# Minibinder substitutions against Pseudomonas thioredoxin

The target is thioredoxin from Pseudomonas.

Target sequence: MIFTSRGCAACRYARQQLPRLRLPVERLVWIDAQENFGLVQRYEVFQLPALFLVQNGEFFGALHTSLTPADLRQALTEALARAPEELP

Starting binder: RPLSEAERRFIGLLKMMIQLAADEAPDDEEGQAALARRYEEVVRLVAGRESARRIEREHRELERELARRLSNPAALDYMQRLGRRLLREIAREQ

Co-folded model of the target and the binder:
């Protein structure tokens, strides 16, 4: 889950680069923050882009990482090694 | 010293709200500049370890500017409730 806005520069970078990466996830789900403000509130989003990991129907929480390929892959690997969390 | 969790979230929240307001009015250069100036002042006060009262005063001015520019009532309500909660946490840390 990736929360974004149209004018956010880091969000534009994410939209351009993340689809090109081989990541240990099934797909990227893009959430426009203005169109989905109920989710922004529920997930307590404080910055854009905001990344949350869902895998095999389980929630693994927020990812706090740079969007470089190395950092992102490491953050995903570490998150998947932890116990799943409850949904907000 | 590094910023606390509450301080990072407070600054992040305000930056996010300014970005949302800018997205609604991309041609309003004056409004975007006014928001940016107030945001930078709040960041400077937080980073400079100013009193919570001084930070709160500048935050209220930024809230007023955002209230005039955000059309989504849910976004305004979120910013106000969460921003005021985080500011109380910052005050308790002082």
């Amino acid at each position: 889950m990736i929360f974004t806005s149209r004018g956010c520069a880091a969000c534009r970078y994410a939209r351009q680069q993340l689809p090109r990466l081989r990541l240990p996830v099934e797909r990227l789900v893009w959430i426009d923050a203005q169109e989905n403000f109920g989710l922004v509130q529920r997930y307590e989003v404080f910055q854009l882009p905001a990344l949350f990991l869902v895998q095999n129907g389980e929630f693994f929480g927020a990812l706090h990482t740079s969007l470089t390929p190395a950092d992102l892959r490491q953050a995903l690997t570490e998150a998947l090694a932890r116990a799943p969390e409850e949904l907000p | 010293r590094p910023l606390s969790e509450a301080e990072r979230r407070f600054i992040g929240l305000l930056k996010m709200m300014i970005q949302l307001a800018a997205d609604e009015a991309p041609d309003d250069e004056e409004g975007q500049a006014a928001l940016a100036r107030r945001y930078e002042e709040v960041v400077r006060l937080v980073a400079g370890r100013e009193s919570a009262r001084r930070i709160e005063r500048e935050h209220r001015e930024l809230e007023r500017e955002l209230a005039r520019r955000l059309s989504n009532p849910a976004a305004l309500d979120y910013m106000q409730r969460l921003g005021r909660r985080l500011l109380r946490e910052i005050a308790r840390e002082q």

All structures and binding changes described here are computed predictions, not measurements.

## Trial 1: Y78L+L82Y

The starting design is the first reference. In its helix 4, Y78 lies against target F37, V40, Q41 and E44 and hydrogen-bonds to the backbone of target V45, while L82 has no stable contact. In the Y78L+L82Y variant, predicted recognition of the target is far poorer than in the reference. No reliable binding pose emerges. Leucine probably cannot replace the broad ring and hydroxyl of tyrosine, although L82Y may share the blame.

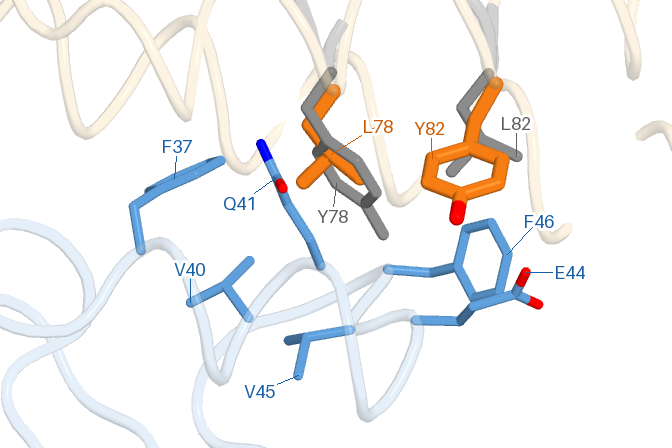
Y78L+L82Y laid onto the reference pose near target F37, V40, Q41 and E44 to F46, with old side chains gray, new ones orange and target residues blue. Dashes in these pictures mark polar contacts in a single prediction; the text goes by what most predictions agree on, which may be fewer bonds.

## Trial 2: L76V

Binder L76, in helix 4, makes no lasting contact with the target. Next to the reference, the L76V variant is predicted to bind better. Valine makes no lasting contact either, and a backbone hydrogen bond from binder A74 to target Q41 disappears, so the contacts do not explain the gain. L76V is carried forward in the new reference.

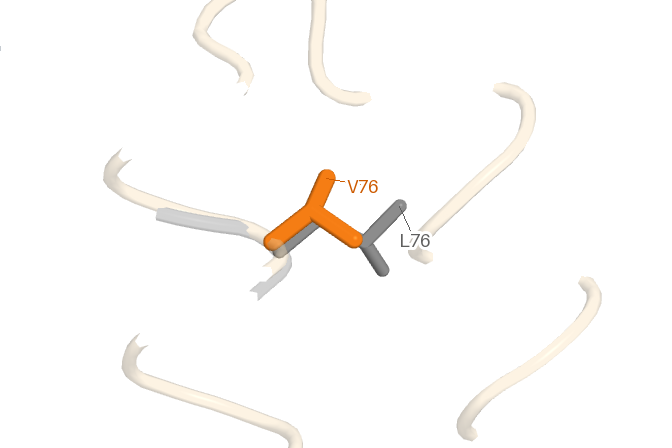
L76V, with no target residue close enough to be drawn.

## Trial 3: L20D+A74P

Binder L20, in helix 1, rests on target Q34 and F37 and forms a backbone hydrogen bond to Q34. A74, in helix 4, only grazes target F37. The L20D+A74P variant is modelled as a far worse binder than the reference. It cannot be placed with confidence. A charge beside an aromatic ring may be costly to bury, and proline may disturb the helix.

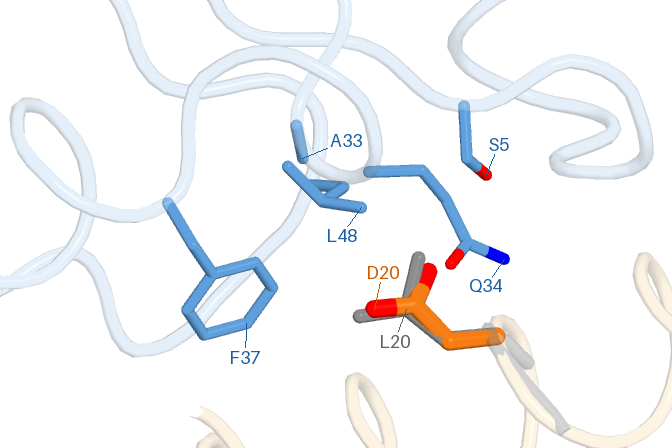
L20D laid onto the reference pose, near target S5, A33, Q34, F37 and L48.

## Trial 4: R81Y+R85K

In binder helix 4, R81 brushes target Q41 and R85 forms a salt bridge with target E44. The R81Y+R85K variant is expected to bind worse than the reference. Neither new side chain holds a contact. The shorter lysine may reach the target's carboxylate less easily, but its effect cannot be separated from that of R81Y.

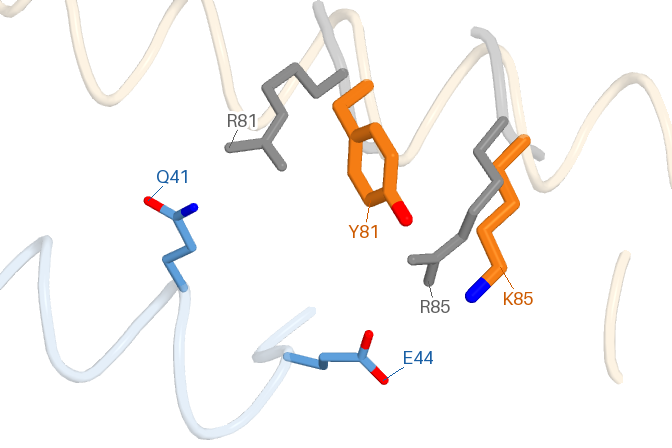
R81Y+R85K beside target Q41 and E44.

## Trial 5: A75R+Y78F

Binder A75, in helix 4, touches target F37, while Y78 covers target F37, V40, Q41 and E44 and bonds to the V45 backbone. Predicted binding after A75R+Y78F falls far below that of the reference. R75 stays on target F37 and adds hydrogen bonds to the side chain and backbone of target Q34. F78 keeps the ring contacts but loses the backbone bond, and binder D23 loses its hydrogen bond to target S5. The missing hydroxyl is a plausible cause, as is the bulky charge at position 75.

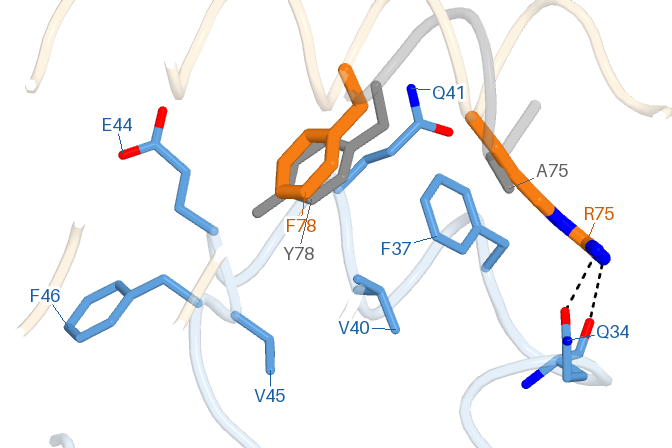
A75R+Y78F among target Q34, F37, V40, Q41 and E44 to F46.

## Trial 6: L13K

Binder L13, in helix 1, shares a backbone-to-backbone hydrogen bond with F46 in a target loop. In the L13K variant, computed recognition is far poorer than in the reference. That bond survives. Elsewhere, binder L82 gains contact with target F46, and binder D23 trades its bond to target S5 for contact with R6. These shifts do not clearly explain the drop, but a charged side chain may suit the surroundings of F46 poorly.

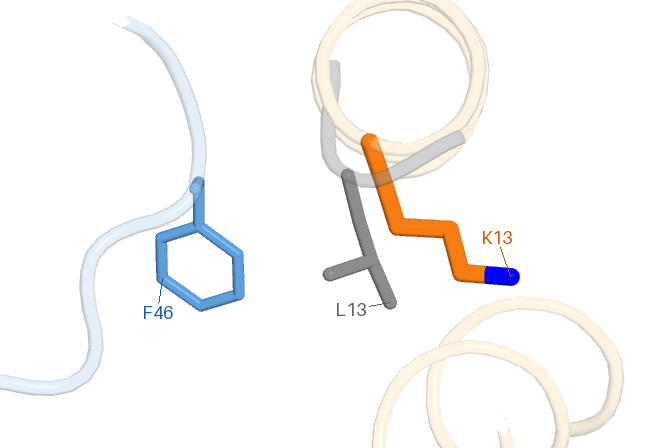
L13K beside target F46.

## Trial 7: Y78F+R85L

Binder Y78 bonds to the target V45 backbone and lies across F37, V40, Q41 and E44, while binder R85 pairs with that same E44. Next to the reference, the Y78F+R85L variant is predicted to bind far worse. Its pose is uncertain. The substitutions remove a hydroxyl and a positive charge, which may together help align helix 4 on the target.

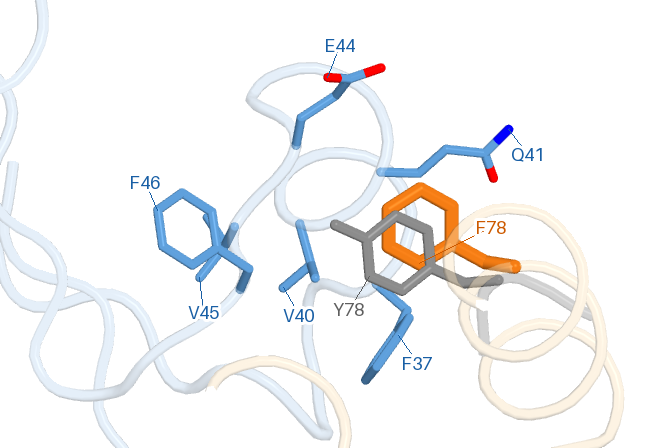
Y78F laid onto the reference pose, near target F37, V40, Q41 and E44 to F46.

## Trial 8: L20F+E24Y

In binder helix 1, L20 contacts target Q34 and F37, and E24 just reaches Q34. The L20F+E24Y variant is modelled as a far worse binder than the reference. Yet F20 spreads over target S5, A33, Q34, F37 and L48, and Y24 settles against Q34. The wider contact does not explain the loss, though two large rings may crowd this end of the helix.

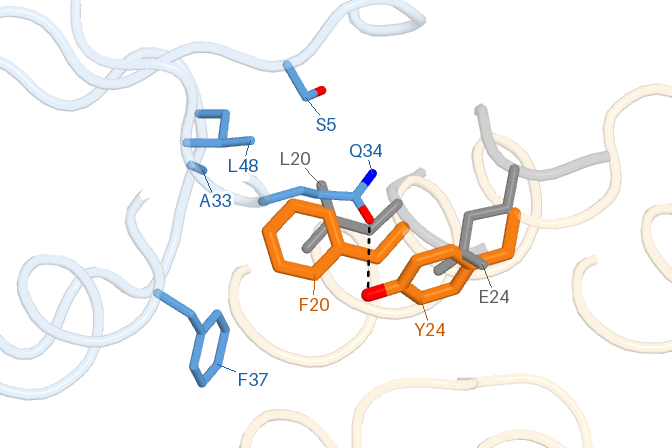
L20F+E24Y with target S5, A33, Q34, F37 and L48.

## Trial 9: E50A

E50 sits in a binder loop with no regular target contact. The E50A variant is expected to bind about as well as the reference, which stays unchanged. Alanine finds no partner either, so the carboxylate probably contributes little.

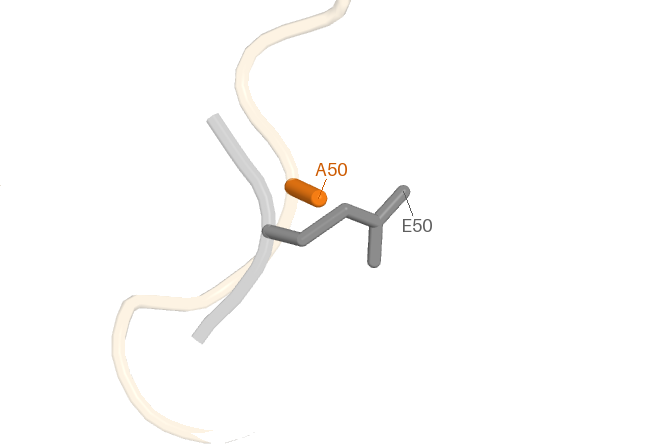
E50A, with no target residue near enough to show.

## Trial 10: L13A+E24D

Binder L13 makes its backbone bond with target F46, and binder E24 lightly touches target Q34. Predicted binding after L13A+E24D is reduced relative to the reference. A13 keeps the backbone bond and D24 gains a hydrogen bond to target Q34, while binder D23 again swaps its bond to target S5 for contact with R6. Together with L13K, this suggests that leucine's nonpolar bulk is useful, although E24D could also be responsible.

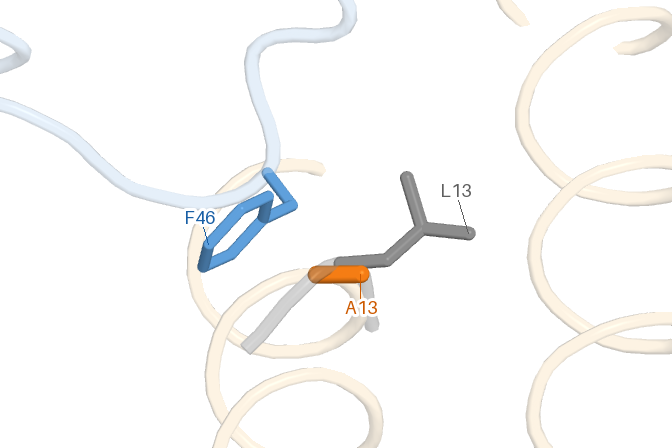
L13A beside target F46.

## Trial 11: M16F

Binder M16, in helix 1, nestles against the target loop of V45, F46, Q47 and L48. In the M16F variant, predicted recognition is poorer than in the reference. The ring reaches target A33 and V40 and keeps the loop contacts except Q47, and binder A74 regains its backbone bond to target Q41. Flexible methionine probably follows the loop's contour better than a rigid ring does.

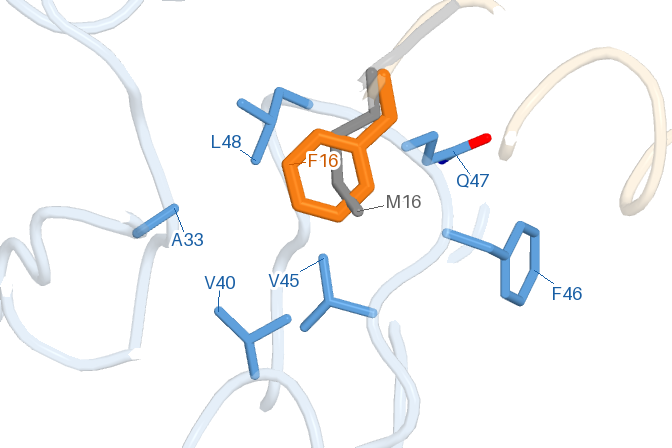
M16F with target A33, V40 and V45 to L48.

## Trial 12: D23A+L82N

Binder D23, in helix 1, hydrogen-bonds to target S5 and the backbone of R6 and G7. Binder L82 has no settled partner. Next to the reference, the D23A+L82N variant is predicted to bind better. A23 rests on target R6, and binder N82 and L13 both pack against target F46. Target E44 loses its contact with binder Y78 and its salt bridge with R85.

Aspartate's hydrogen bonds may barely repay the cost of shedding water, or closer packing around F46 may outweigh the losses. Neither substitution can be credited alone, and both enter the new reference.

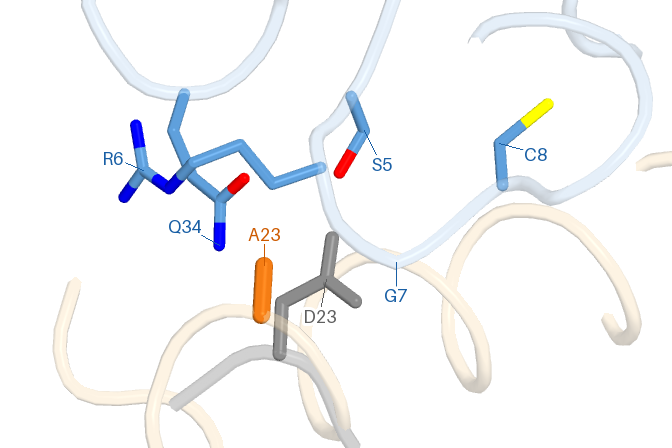
D23A with target S5 to C8 and Q34.

## Trial 13: E50R

Binder loop residue E50 still has no consistent target contact. The E50R variant is modelled as about as good a binder as the reference, and is not carried forward. Arginine gains no partner. Since neither removing nor reversing the charge has a clear effect, this position appears unimportant to the interface.

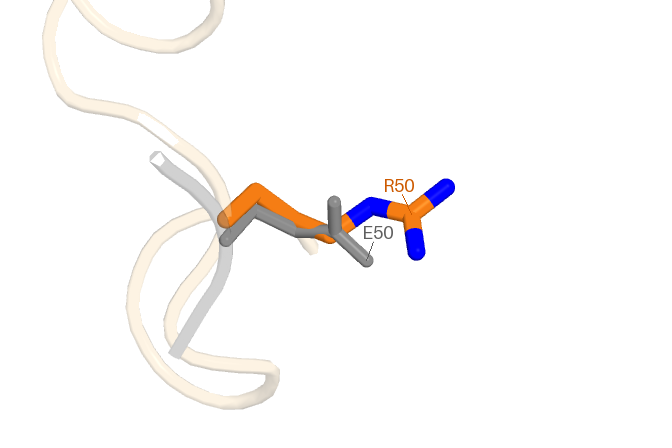
E50R, with no target residue within drawing range.

## Trial 14: A23I+L86R

Binder A23 touches target R6, and L86, in helix 4, lies against target F46. The A23I+L86R variant is expected to bind far worse than the reference. I23 contacts target G7 and Q34 instead, and binder Q19 loses touch with G7. Binder R86 holds no contact, and L13 and N82 also stop packing on target F46. Arginine may break up the cluster around that ring, while the branched isoleucine may nudge helix 1 aside.

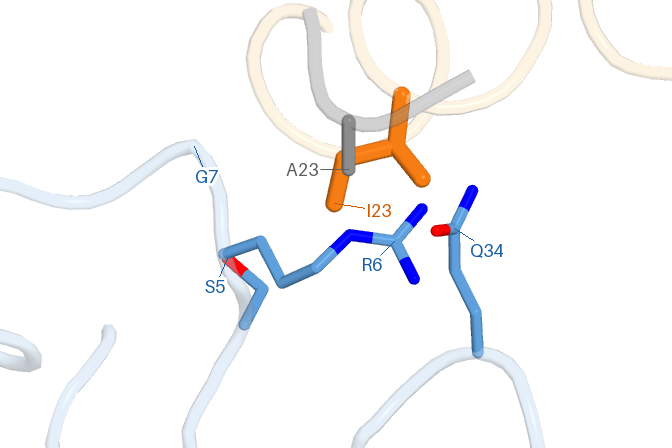
A23I with target S5, R6, G7 and Q34.

## Trial 15: A75I+L86F

Binder A75 sits on target F37, and binder L86 on target F46. Predicted binding after A75I+L86F is improved over the reference. Both new residues keep those partners, and binder R81 gains a hydrogen bond to target Q41. Binder L13 and L20 no longer pack on target F46 and F37, respectively. Larger nonpolar side chains on helix 4 probably cover the two rings more fully, though their separate contributions are unknown. Both substitutions join the reference.

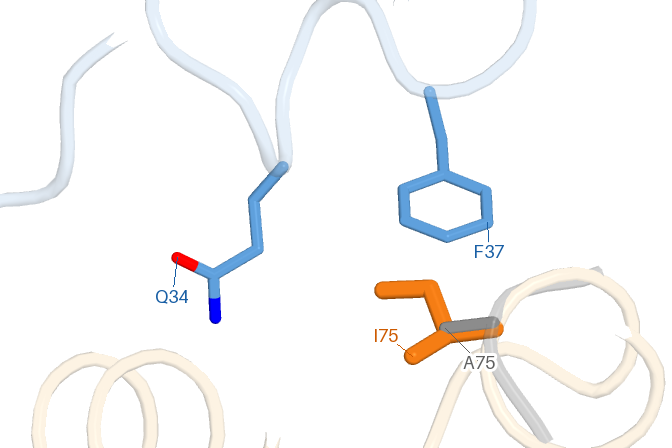
A75I beside target Q34 and F37.

## Trial 16: Y78G+F86H

Binder Y78 now contacts target F37, V40, Q41 and F46 and still bonds to the V45 backbone. Binder F86 also meets F46. In the Y78G+F86H variant, computed recognition is far poorer than in the reference. No dependable pose results. Glycine likely leaves a gap and loosens the helix, and histidine offers target F46 a more polar partner.

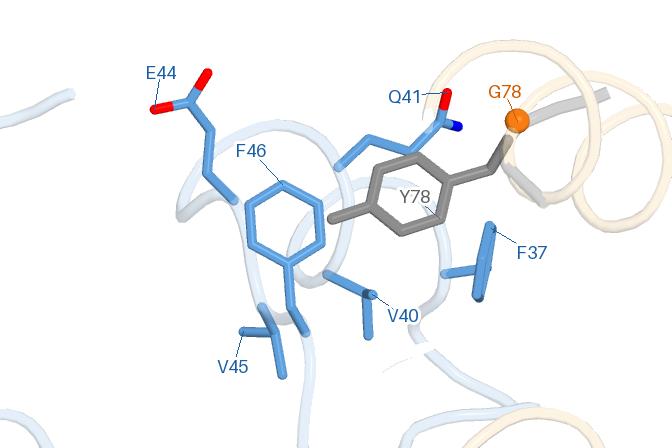
Y78G laid onto the reference pose, near target F37, V40, Q41 and E44 to F46.

## Trial 17: L13M+I75D

Binder L13 holds its backbone bond with target F46, and binder I75 lies on target F37. Next to the reference, the L13M+I75D variant is predicted to bind far worse. The binder adopts a different pose, in which M13 grazes target G57 and D75 forms a salt bridge with target R27. A carboxylate facing target F37 may disfavor the earlier arrangement, although an effect of L13M cannot be excluded.

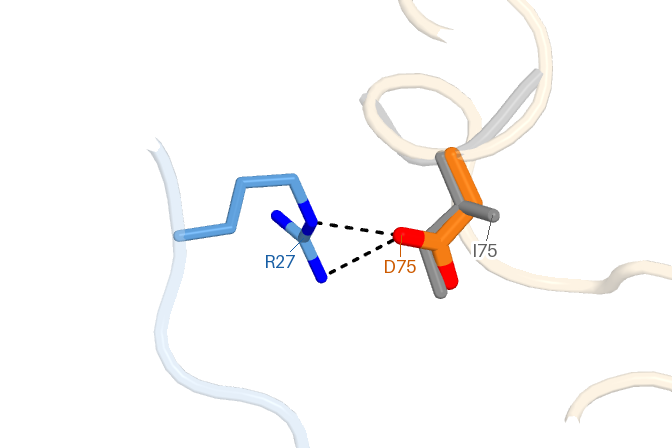
I75D beside target R27, with the reference binder laid onto the new pose.

## D23A+A75I+L76V+L82N+L86F

The best design overall is the reference from trial 15, which combines the substitutions of trials 2, 12 and 15. It is predicted to bind far better than the starting design, and its interface is modelled with confidence.

Final binder: RPLSEAERRFIGLLKMMIQLAAAEAPDDEEGQAALARRYEEVVRLVAGRESARRIEREHRELERELARRLSNPAIVDYMQRNGRRFLREIAREQ

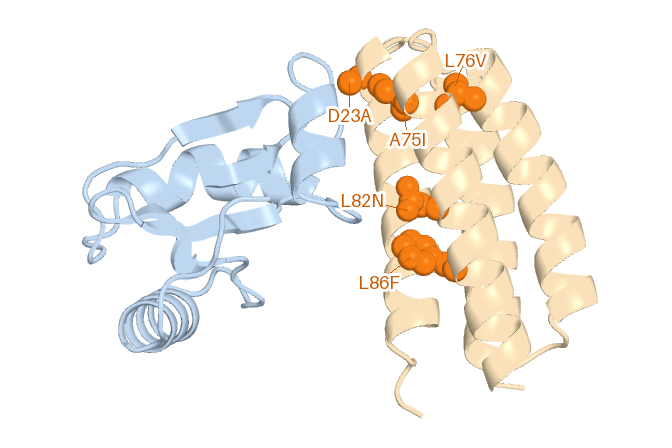
The whole final complex, with the target pale blue, the binder pale orange and side chains that differ from the start as orange spheres.

## What this target wants from a binder

The predictions favor a largely nonpolar face, built from binder helices 1 and 4, that covers target F37 and the loop from V45 to L48. On helix 4 they favor tyrosine at 78, which combines ring packing with a hydrogen bond to the target V45 backbone. Every variant lacking it fares far worse, though each carries a second substitution. Around it, the preferred design has bulky nonpolar I75 on target F37, aromatic F86 and small, neutral N82 on target F46, and R81 as a hydrogen-bond donor to target Q41.

On helix 1, the predictions favor leucine at 13, whose backbone bonds to target F46, flexible methionine at 16, leucine at 20 against target Q34, and a small residue at 23. Binder R9 on target F46 and Q19 on target G7 and C8 complete the interface but are untested. Away from it, valine is preferred to leucine at 76 for no evident reason, and position 50 tolerates changes of charge.

The predictions argue against new charges at binder positions 13, 20, 75 and 86 and against aromatic rings at 16 and 20, with only L13K and M16F tested alone. Extra polar contacts are no guarantee of progress: several poorer variants gain them, while the best design does without the starting D23 hydrogen bonds and the salt bridge to target E44.